How do you grip a beta sheet whose greasy side chains are interspersed with serines and backbone groups, with charges around the rim? That is the problem posed by this site on holo-[acyl-carrier-protein] synthase.

Here is the target: MLTTGVDFVEIDRIASVLQRYGDRFLRRVFTPGEIAYCRGRAPNLAARFAAKEAVMKSLGTGFRGVGWRDVEVVRAPSGAPSPRLHGRARRRAERLGVTEIAISLSHSRDFAMVVAVASRPDTDESREAAAATLWGDDTAPRSG

And here is our starting design, a helical minibinder of 94 residues: SLADAFKEALEDLKKKVRRYRKRAKHPSQEDLKVIVKLFVKLLGYLGNEEIAKEAKKYEKKLKKAAKKGPDKFFEEFEEATDKMKEVLSEVFNR

Folding the sequences together gives this model.
């Protein structure tokens, strides 16, 4: 089963919200890890914001009852960006049987652009790596 | 179906690109190539060799269109997404 989400976010909109609200905006929307990684850079923040929206769309939901920080962009061991799910986003993915979400983050000068694809991995090795990244711990269900 | 899921994704991408066209001021060739990259990446997630081959054909056309300017790019992008939806139907309805 494959499902998808796409989102584009205007970088200047994120920059404006950051200028107006500062740390309040950052702490409401981003995890401490995301804040540390982005270092206040609007393109990187916009990419994470767009990733959160694209990932939630791929799970068949908007932000109805799901917090922005329920979808965290982390770095996989390869160094590539990857989502990690918490709270209601994680529970939604579990109900759908989703064990892997791939994302591609890019930006032009003006927009952050993200595609997300939610799926089940094809191999045991891919399933283990994807589950560890997606759930954010090594105690994630692997074999029951 | 799998084809339907990706056809909906292509339609959503097309709508996002239409908004981009209205909001972006003087997109450069490099800005437009980001959209081409997303198009190819989305279709590549399907993991189907025939779809990937067709997506590569349109990648080439879209990069050429980007060199000619934004208006030509956006026209070709509309056509590319519509054609890829047809290809998805053909590949998965056989």
């Amino acid at each position: 089963m494959l499902t998808t989400g796409v989102d584009f976010v205007e970088i200047d909109r994120i920059a404006s919200v950051l200028q107006r609200y500062g740390d309040r905006f950052l702490r409401r929307v981003f995890t401490p890890g995301e804040i540390a990684y982005c270092r206040g850079r609007a393109p990187n923040l916009a990419a994470r914001f767009a990733a959160k929206e694209a990932v939630m769309k791929s799970l068949g939901t908007g932000f109805r009852g799901v917090g922005w920080r329920d979808v965290e962009v982390v770095r996989a061991p390869s160094g590539a960006p990857s989502p990690r799910l918490h709270g209601r986003a994680r529970r939604r993915a579990e109900r759908l049987g989703v064990t892997e979400i791939a994302i591609s983050l890019s930006h032009s000068r003006d927009f952050a652009m993200v595609v997300a694809v939610a799926s089940r991995p094809d191999t045991d090795e891919s399933r283990e790596a994807a589950a560890a990244t997606l759930w954010g711990d090594d105690t994630a269900p692997r074999s029951g | 179906s799998l084809a339907d899921a990706f056809k909906e994704a292509l339609e959503d991408l097309k709508k996002k690109v239409r908004r981009y066209r209205k909001r972006a001021k003087h997109p450069s060739q490099e800005d437009l190539k980001v959209i081409v990259k997303l198009f190819v990446k989305l279709l590549g997630y399907l993991g189907n060799e025939e779809i990937a081959k067709e997506a590569k054909k349109y990648e080439k056309k879209l990069k050429k269109a980007a060199k000619k300017g934004p208006d030509k790019f956006f026209e070709e992008f509309e056509e590319a997404t519509d054609k890829m939806k047809e290809v998805l139907s053909e590949v998965f309805n056989r």

Every structure and every effect on binding here comes from computation, with nothing measured. Each mutant is compared with its parent, the best design so far.

We begin in a binder loop with Lys25Leu, which in terms of predicted binding is a step backward. The lysine grazes target Arg109 and Asp110, while leucine finds no lasting partner. A hydrocarbon may simply have little to offer beside that charged loop.

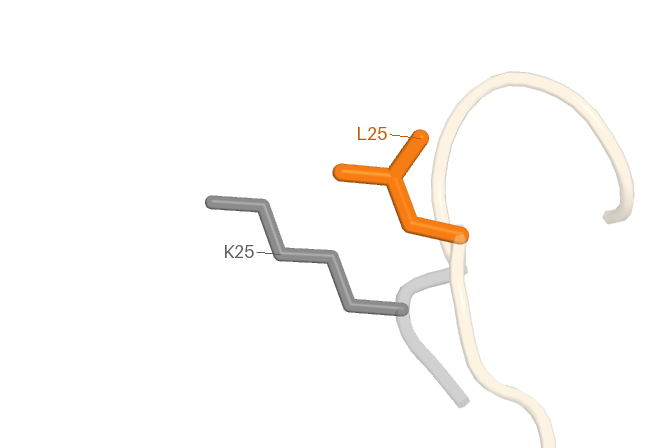
Lys25Leu, with the old binder overlaid on the new pose, old side chain gray and new orange; target residues, blue in other close-ups, are too distant to appear. Each close-up shows one of several predicted models, with close polar atoms joined by dashes; the text counts only contacts that most of the models share.

Phe6Asn, in helix 1, is expected to render the binder less potent. The ring lies against target Leu2 and Thr4, whereas the small, polar asparagine hardly reaches Leu2. Lost nonpolar contact is the likely cost.

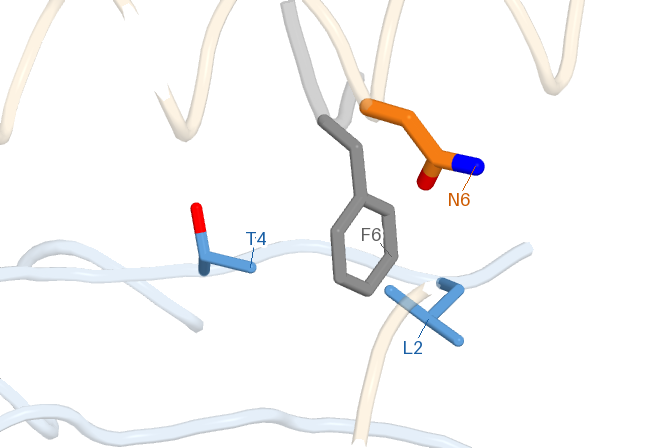
Phe6Asn beside target Leu2 and Thr4.

If Val34Leu, in helix 2, is tested, it is predicted to come out far behind the parent. Leucine keeps target His107 and Met113 and adds Phe111, but helix 1 loses contacts with target Leu2, Thr4 and Val6. Perhaps the longer side chain disturbs how both helices sit.

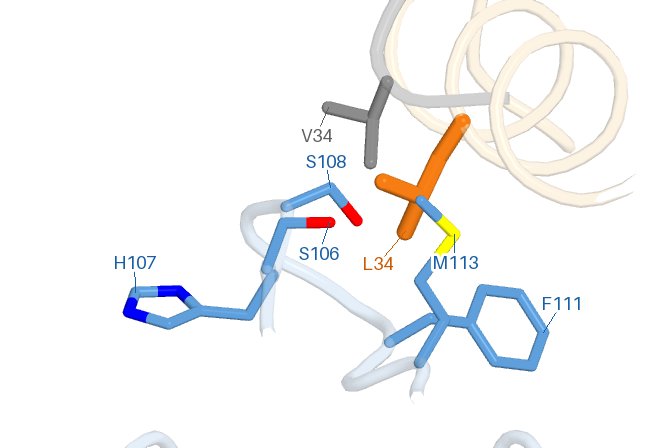
Val34Leu among target Ser106, His107, Ser108, Phe111 and Met113.

The modelled complex with the loop mutant Ala24Leu holds together far less tightly. Alanine brushes target Asp110 and Phe111. Leucine loses both, and binder His26 gives up its backbone hydrogen bond to target Arg109, suggesting that bulk fits poorly here.

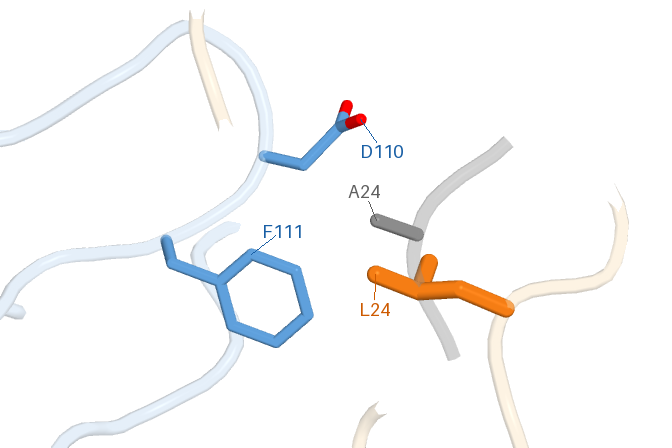
Ala24Leu with target Asp110 and Phe111.

In the Tyr20Pro mutant, predicted recognition of the target is far poorer. The tyrosine covers target Phe8, Phe111 and Met113, and proline holds none of them. Lacking a backbone amide hydrogen, it may also distort helix 1.

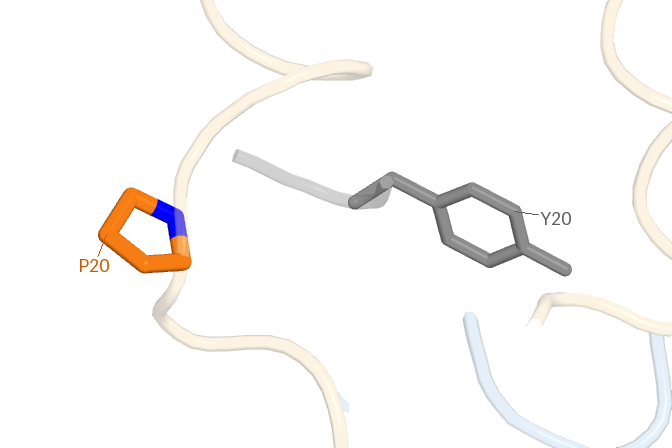
Tyr20Pro, with the old binder overlaid on the new pose and no target residue near enough to draw.

When Ala5Val is introduced into helix 1, the computed complex is about as tight as before, so the parent stays. Alanine skims target Leu2 and Thr4, and valine adds only a glancing touch on Thr3.

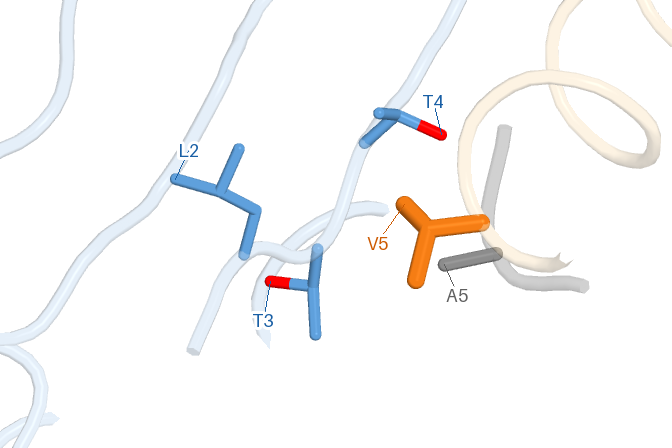
Ala5Val near target Leu2, Thr3 and Thr4.

For predicted binding, Ala9Gly is an improvement, and we carry it forward. This helix 1 position loosens its own contact with target Thr4, but binder Asp12 and Leu13 now reach target Val6, and binder Phe6 trades target Thr4 for Val117. Removing a methyl group may let the helix settle against the sheet.

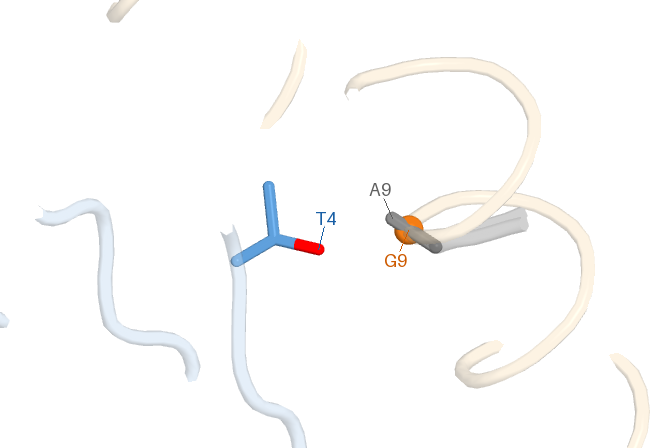
Ala9Gly next to target Thr4.

Together, Asp4Glu, Lys16Val, Asp31Phe and Tyr45Arg are expected to make the binder far less potent. In the parent, Lys16 and Asp31 form salt bridges with target Asp7 and Arg109, Tyr45 rests on target Ala102 and Val117, and Asp4 has no regular partner. The mutant cannot be placed reliably, so blaming the loss of those contacts remains a guess.

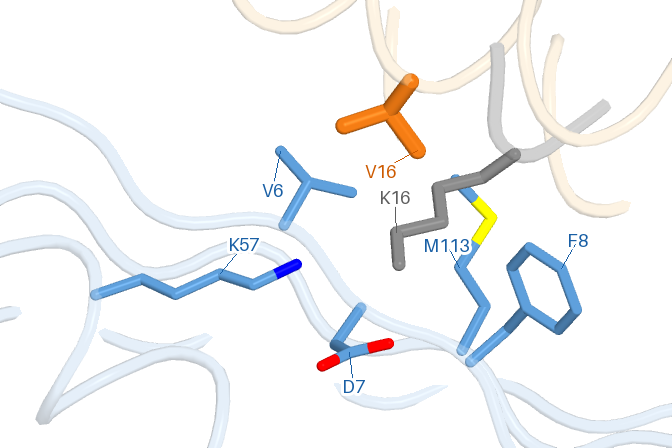
Lys16Val with target Val6, Asp7, Phe8, Lys57 and Met113.

Put to the test, the combination of Tyr20Thr, Lys25Thr, Asp31Trp and Lys41Tyr is predicted to fall far behind. Threonine at 20 retains only target Phe8, position 25 loses a backbone hydrogen bond to target Asp110, and position 41 leaves target Ser104. The binder shifts, with tryptophan meeting target Phe8 and Phe111 in place of the salt bridge. We cannot divide the blame.

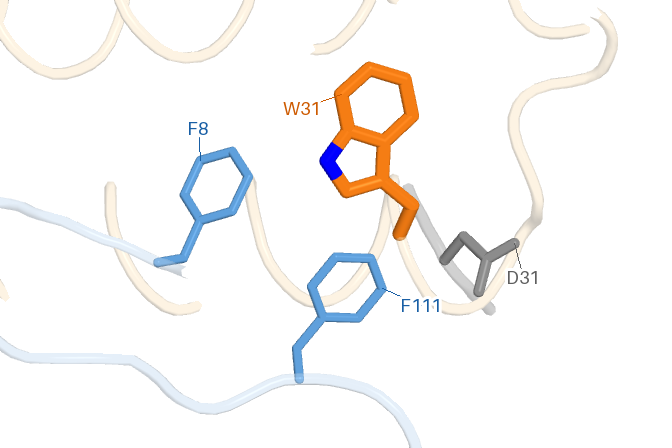
Asp31Trp against target Phe8 and Phe111, with the old binder overlaid on the new pose.

The Tyr58Gln mutant is modelled to bind about as tightly as the parent and is not kept. Neither side chain engages the target from this position in helix 3.

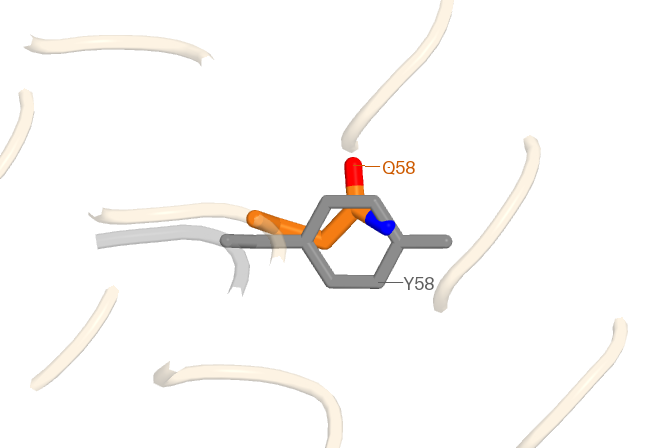
Tyr58Gln, with no target residue close enough to show.

With Leu2Phe, Tyr20Gln, Ala24Ile and Asp31Leu, computed recognition is far poorer. Position 2 still meets target Leu2, but glutamine loses target Phe111 and Met113, and isoleucine only grazes target Glu10. Leucine at 31 exchanges the salt bridge for target Phe8 and Phe111. Again the binder shifts, possibly because a greasy residue at 31 takes over the patch that the tyrosine vacates.

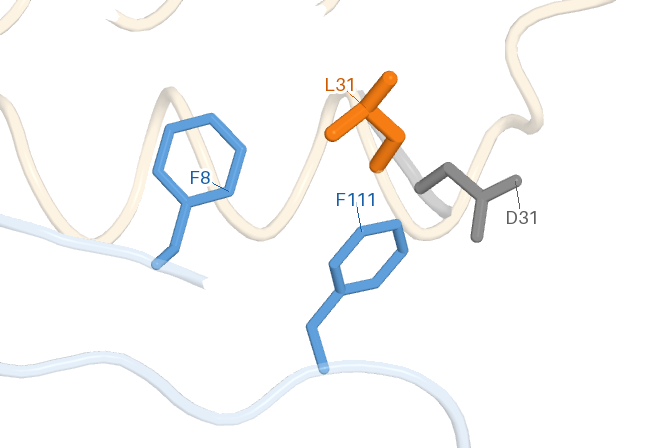
Asp31Leu against target Phe8 and Phe111, with the old binder overlaid on the new pose.

When Leu13Met is introduced into helix 1, the predicted complex is tighter, and this becomes the parent. Leucine touches target Val6 and Phe8; methionine keeps Val6 and swaps Phe8 for Met113. Binder Ala5 also gains a backbone hydrogen bond to target Thr4. The flexible chain may improve the fit enough to outweigh the lost salt bridge between binder Lys16 and target Asp7.

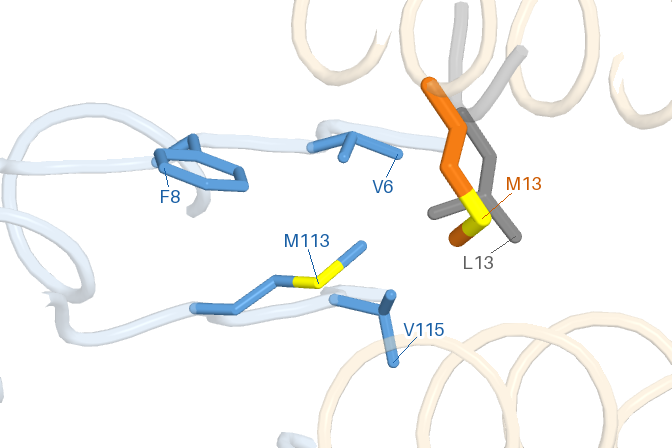
Leu13Met among target Val6, Phe8, Met113 and Val115.

In terms of predicted binding, combining Gly9Val, Lys16Val, Val34Lys and Leu38Phe is a large step backward. In the parent, Gly9 and Lys16 lie along the target strand from Thr4 to Phe8, Val34 meets target His107 and Phe111, and Leu38 covers target Met113 and Val115. Crowding and a buried charge are plausible, but without a trustworthy pose the contacts cannot tell us.

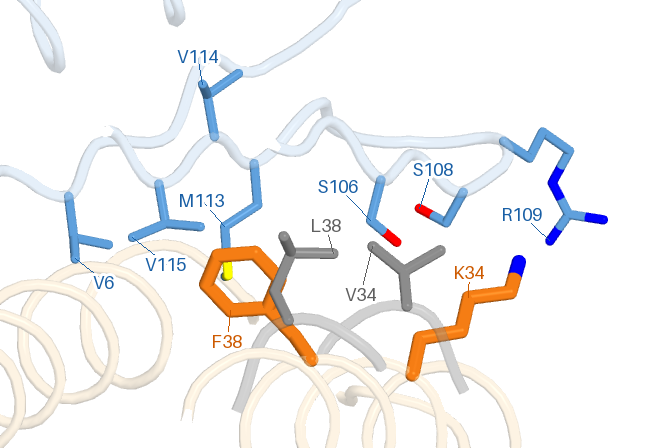
Leu38Phe and Val34Lys, with target residues including Ser106, Ser108, Met113 and Val115.

Leu2Asp, Asp12Thr, Lys16Tyr and Leu38Gln are expected to render the binder more potent, and all four go forward. Aspartate at 2 adds a hydrogen bond to the backbone of target Leu2. Threonine at 12 trades a salt bridge with target Lys57 for contact with target Val6. Tyrosine at 16 keeps the lysine's packing, removes a positive charge near target Lys57, and hydrogen bonds to both that residue and target Asp7.

On helix 2, glutamine at 38 bonds to the backbones of target Ser104 and Met113 and to the serine's hydroxyl. Better pairing of polar groups probably helps, though the credit belongs to the set.

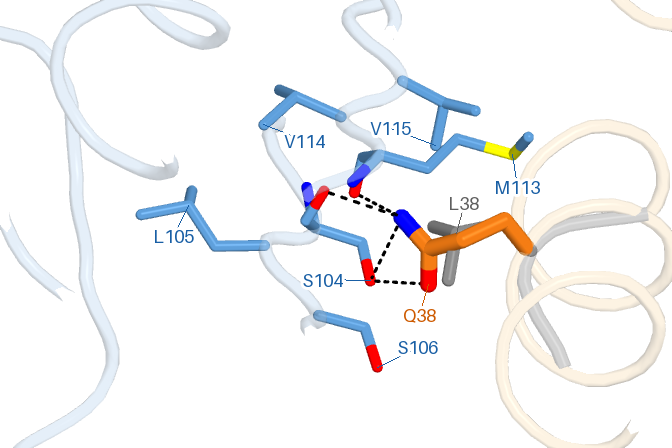
Leu38Gln facing target Ser104 to Ser106 and Met113 to Val115.

If Thr12Tyr, Tyr16Leu, Asp31Gly and Gln38Ile are tested together, they are predicted to trail the parent. The new tyrosine bonds to target Lys57, but leucine and isoleucine offer only packing where their predecessors also make hydrogen bonds. Glycine drops a bond to target Ser108. Nonpolar contact seems not to replace that polar network.

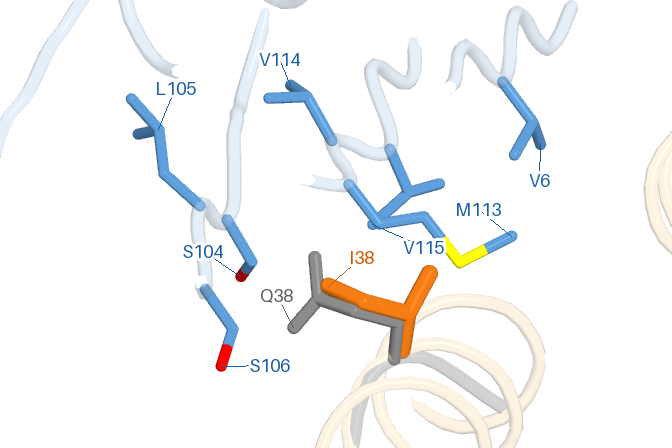
Gln38Ile, with target residues including Ser104, Ser106, Met113 and Val115.

The complex carrying Asp31Asn, Val34Ile, Tyr45Phe and Leu46Ala, all in helix 2, is modelled to be about as tight as the parent, which we retain. Asparagine keeps the bond to target Ser108 and turns a like-charge encounter with target Asp110 into a hydrogen bond, while binder Tyr20 loses its own bond to that residue. Isoleucine, beta-branched like valine, preserves most contacts. Phenylalanine keeps the ring's packing without the bond to target Ile103, and position 46 remains peripheral. Small gains and losses may cancel.

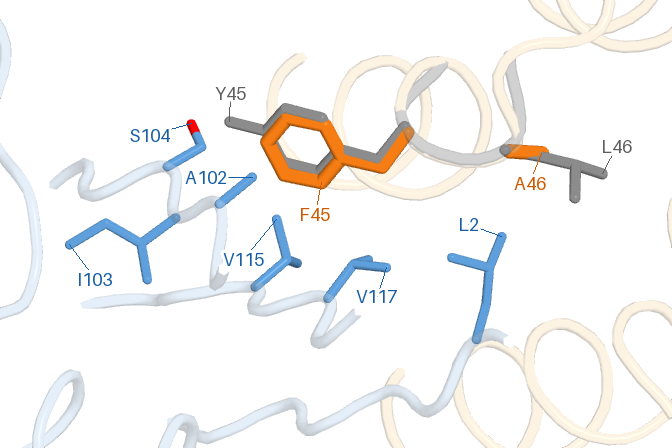
Tyr45Phe and Leu46Ala with target Leu2, Ala102, Ile103, Ser104, Val115 and Val117.

In the Gln38Phe mutant, predicted recognition is poorer. The ring extends its reach to target Leu105 and Val115 but cannot make glutamine's hydrogen bonds to target Ser104 and Met113. This single substitution suggests that the amide is worth more here than extra nonpolar surface.

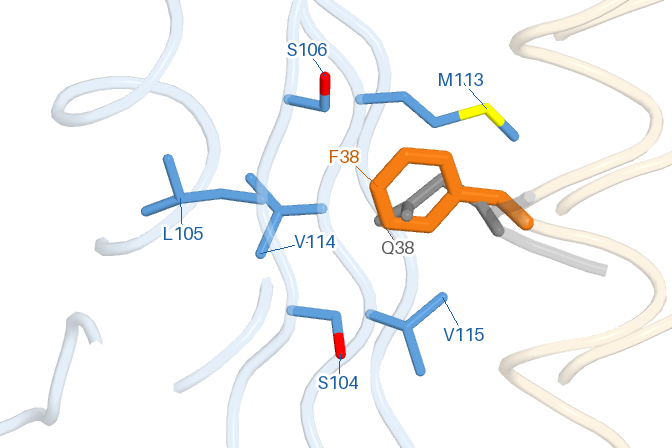
Gln38Phe facing target Ser104 to Ser106 and Met113 to Val115.

The best design therefore carries Leu2Asp, Ala9Gly, Asp12Thr, Leu13Met, Lys16Tyr and Leu38Gln. It is predicted to bind far better than the start, with a confidently modelled interface.

Its sequence is: SDADAFKEGLETMKKYVRRYRKRAKHPSQEDLKVIVKQFVKLLGYLGNEEIAKEAKKYEKKLKKAAKKGPDKFFEEFEEATDKMKEVLSEVFNR

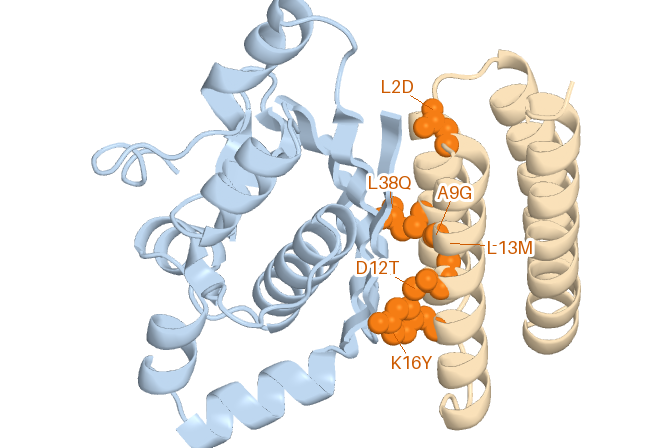
The final complex, target pale blue and binder pale orange, with side chains that differ from the start as orange spheres.

So what does this target want? Along binder helix 1, the predictions favor nonpolar cover for the sheet: Phe6 over target Leu2 and Thr4, flexible Met13 against target Val6 and Met113, and Tyr20 over target Phe8 and Phe111, with tiny glycine at 9. On helix 2, they favor a beta-branched residue at 34 and accept either tyrosine or phenylalanine at 45.

They also favor side chains that hydrogen bond as they pack, most clearly Gln38 against the target backbone. Tyr16 beside target Asp7 and Lys57, and aspartate or asparagine at 31 beside target Ser108, fit that picture, though their evidence comes from combined substitutions. What they discourage is leucine at 24, 25 or 34, losing the rings at 6 or 20, and replacing those polar anchors with grease.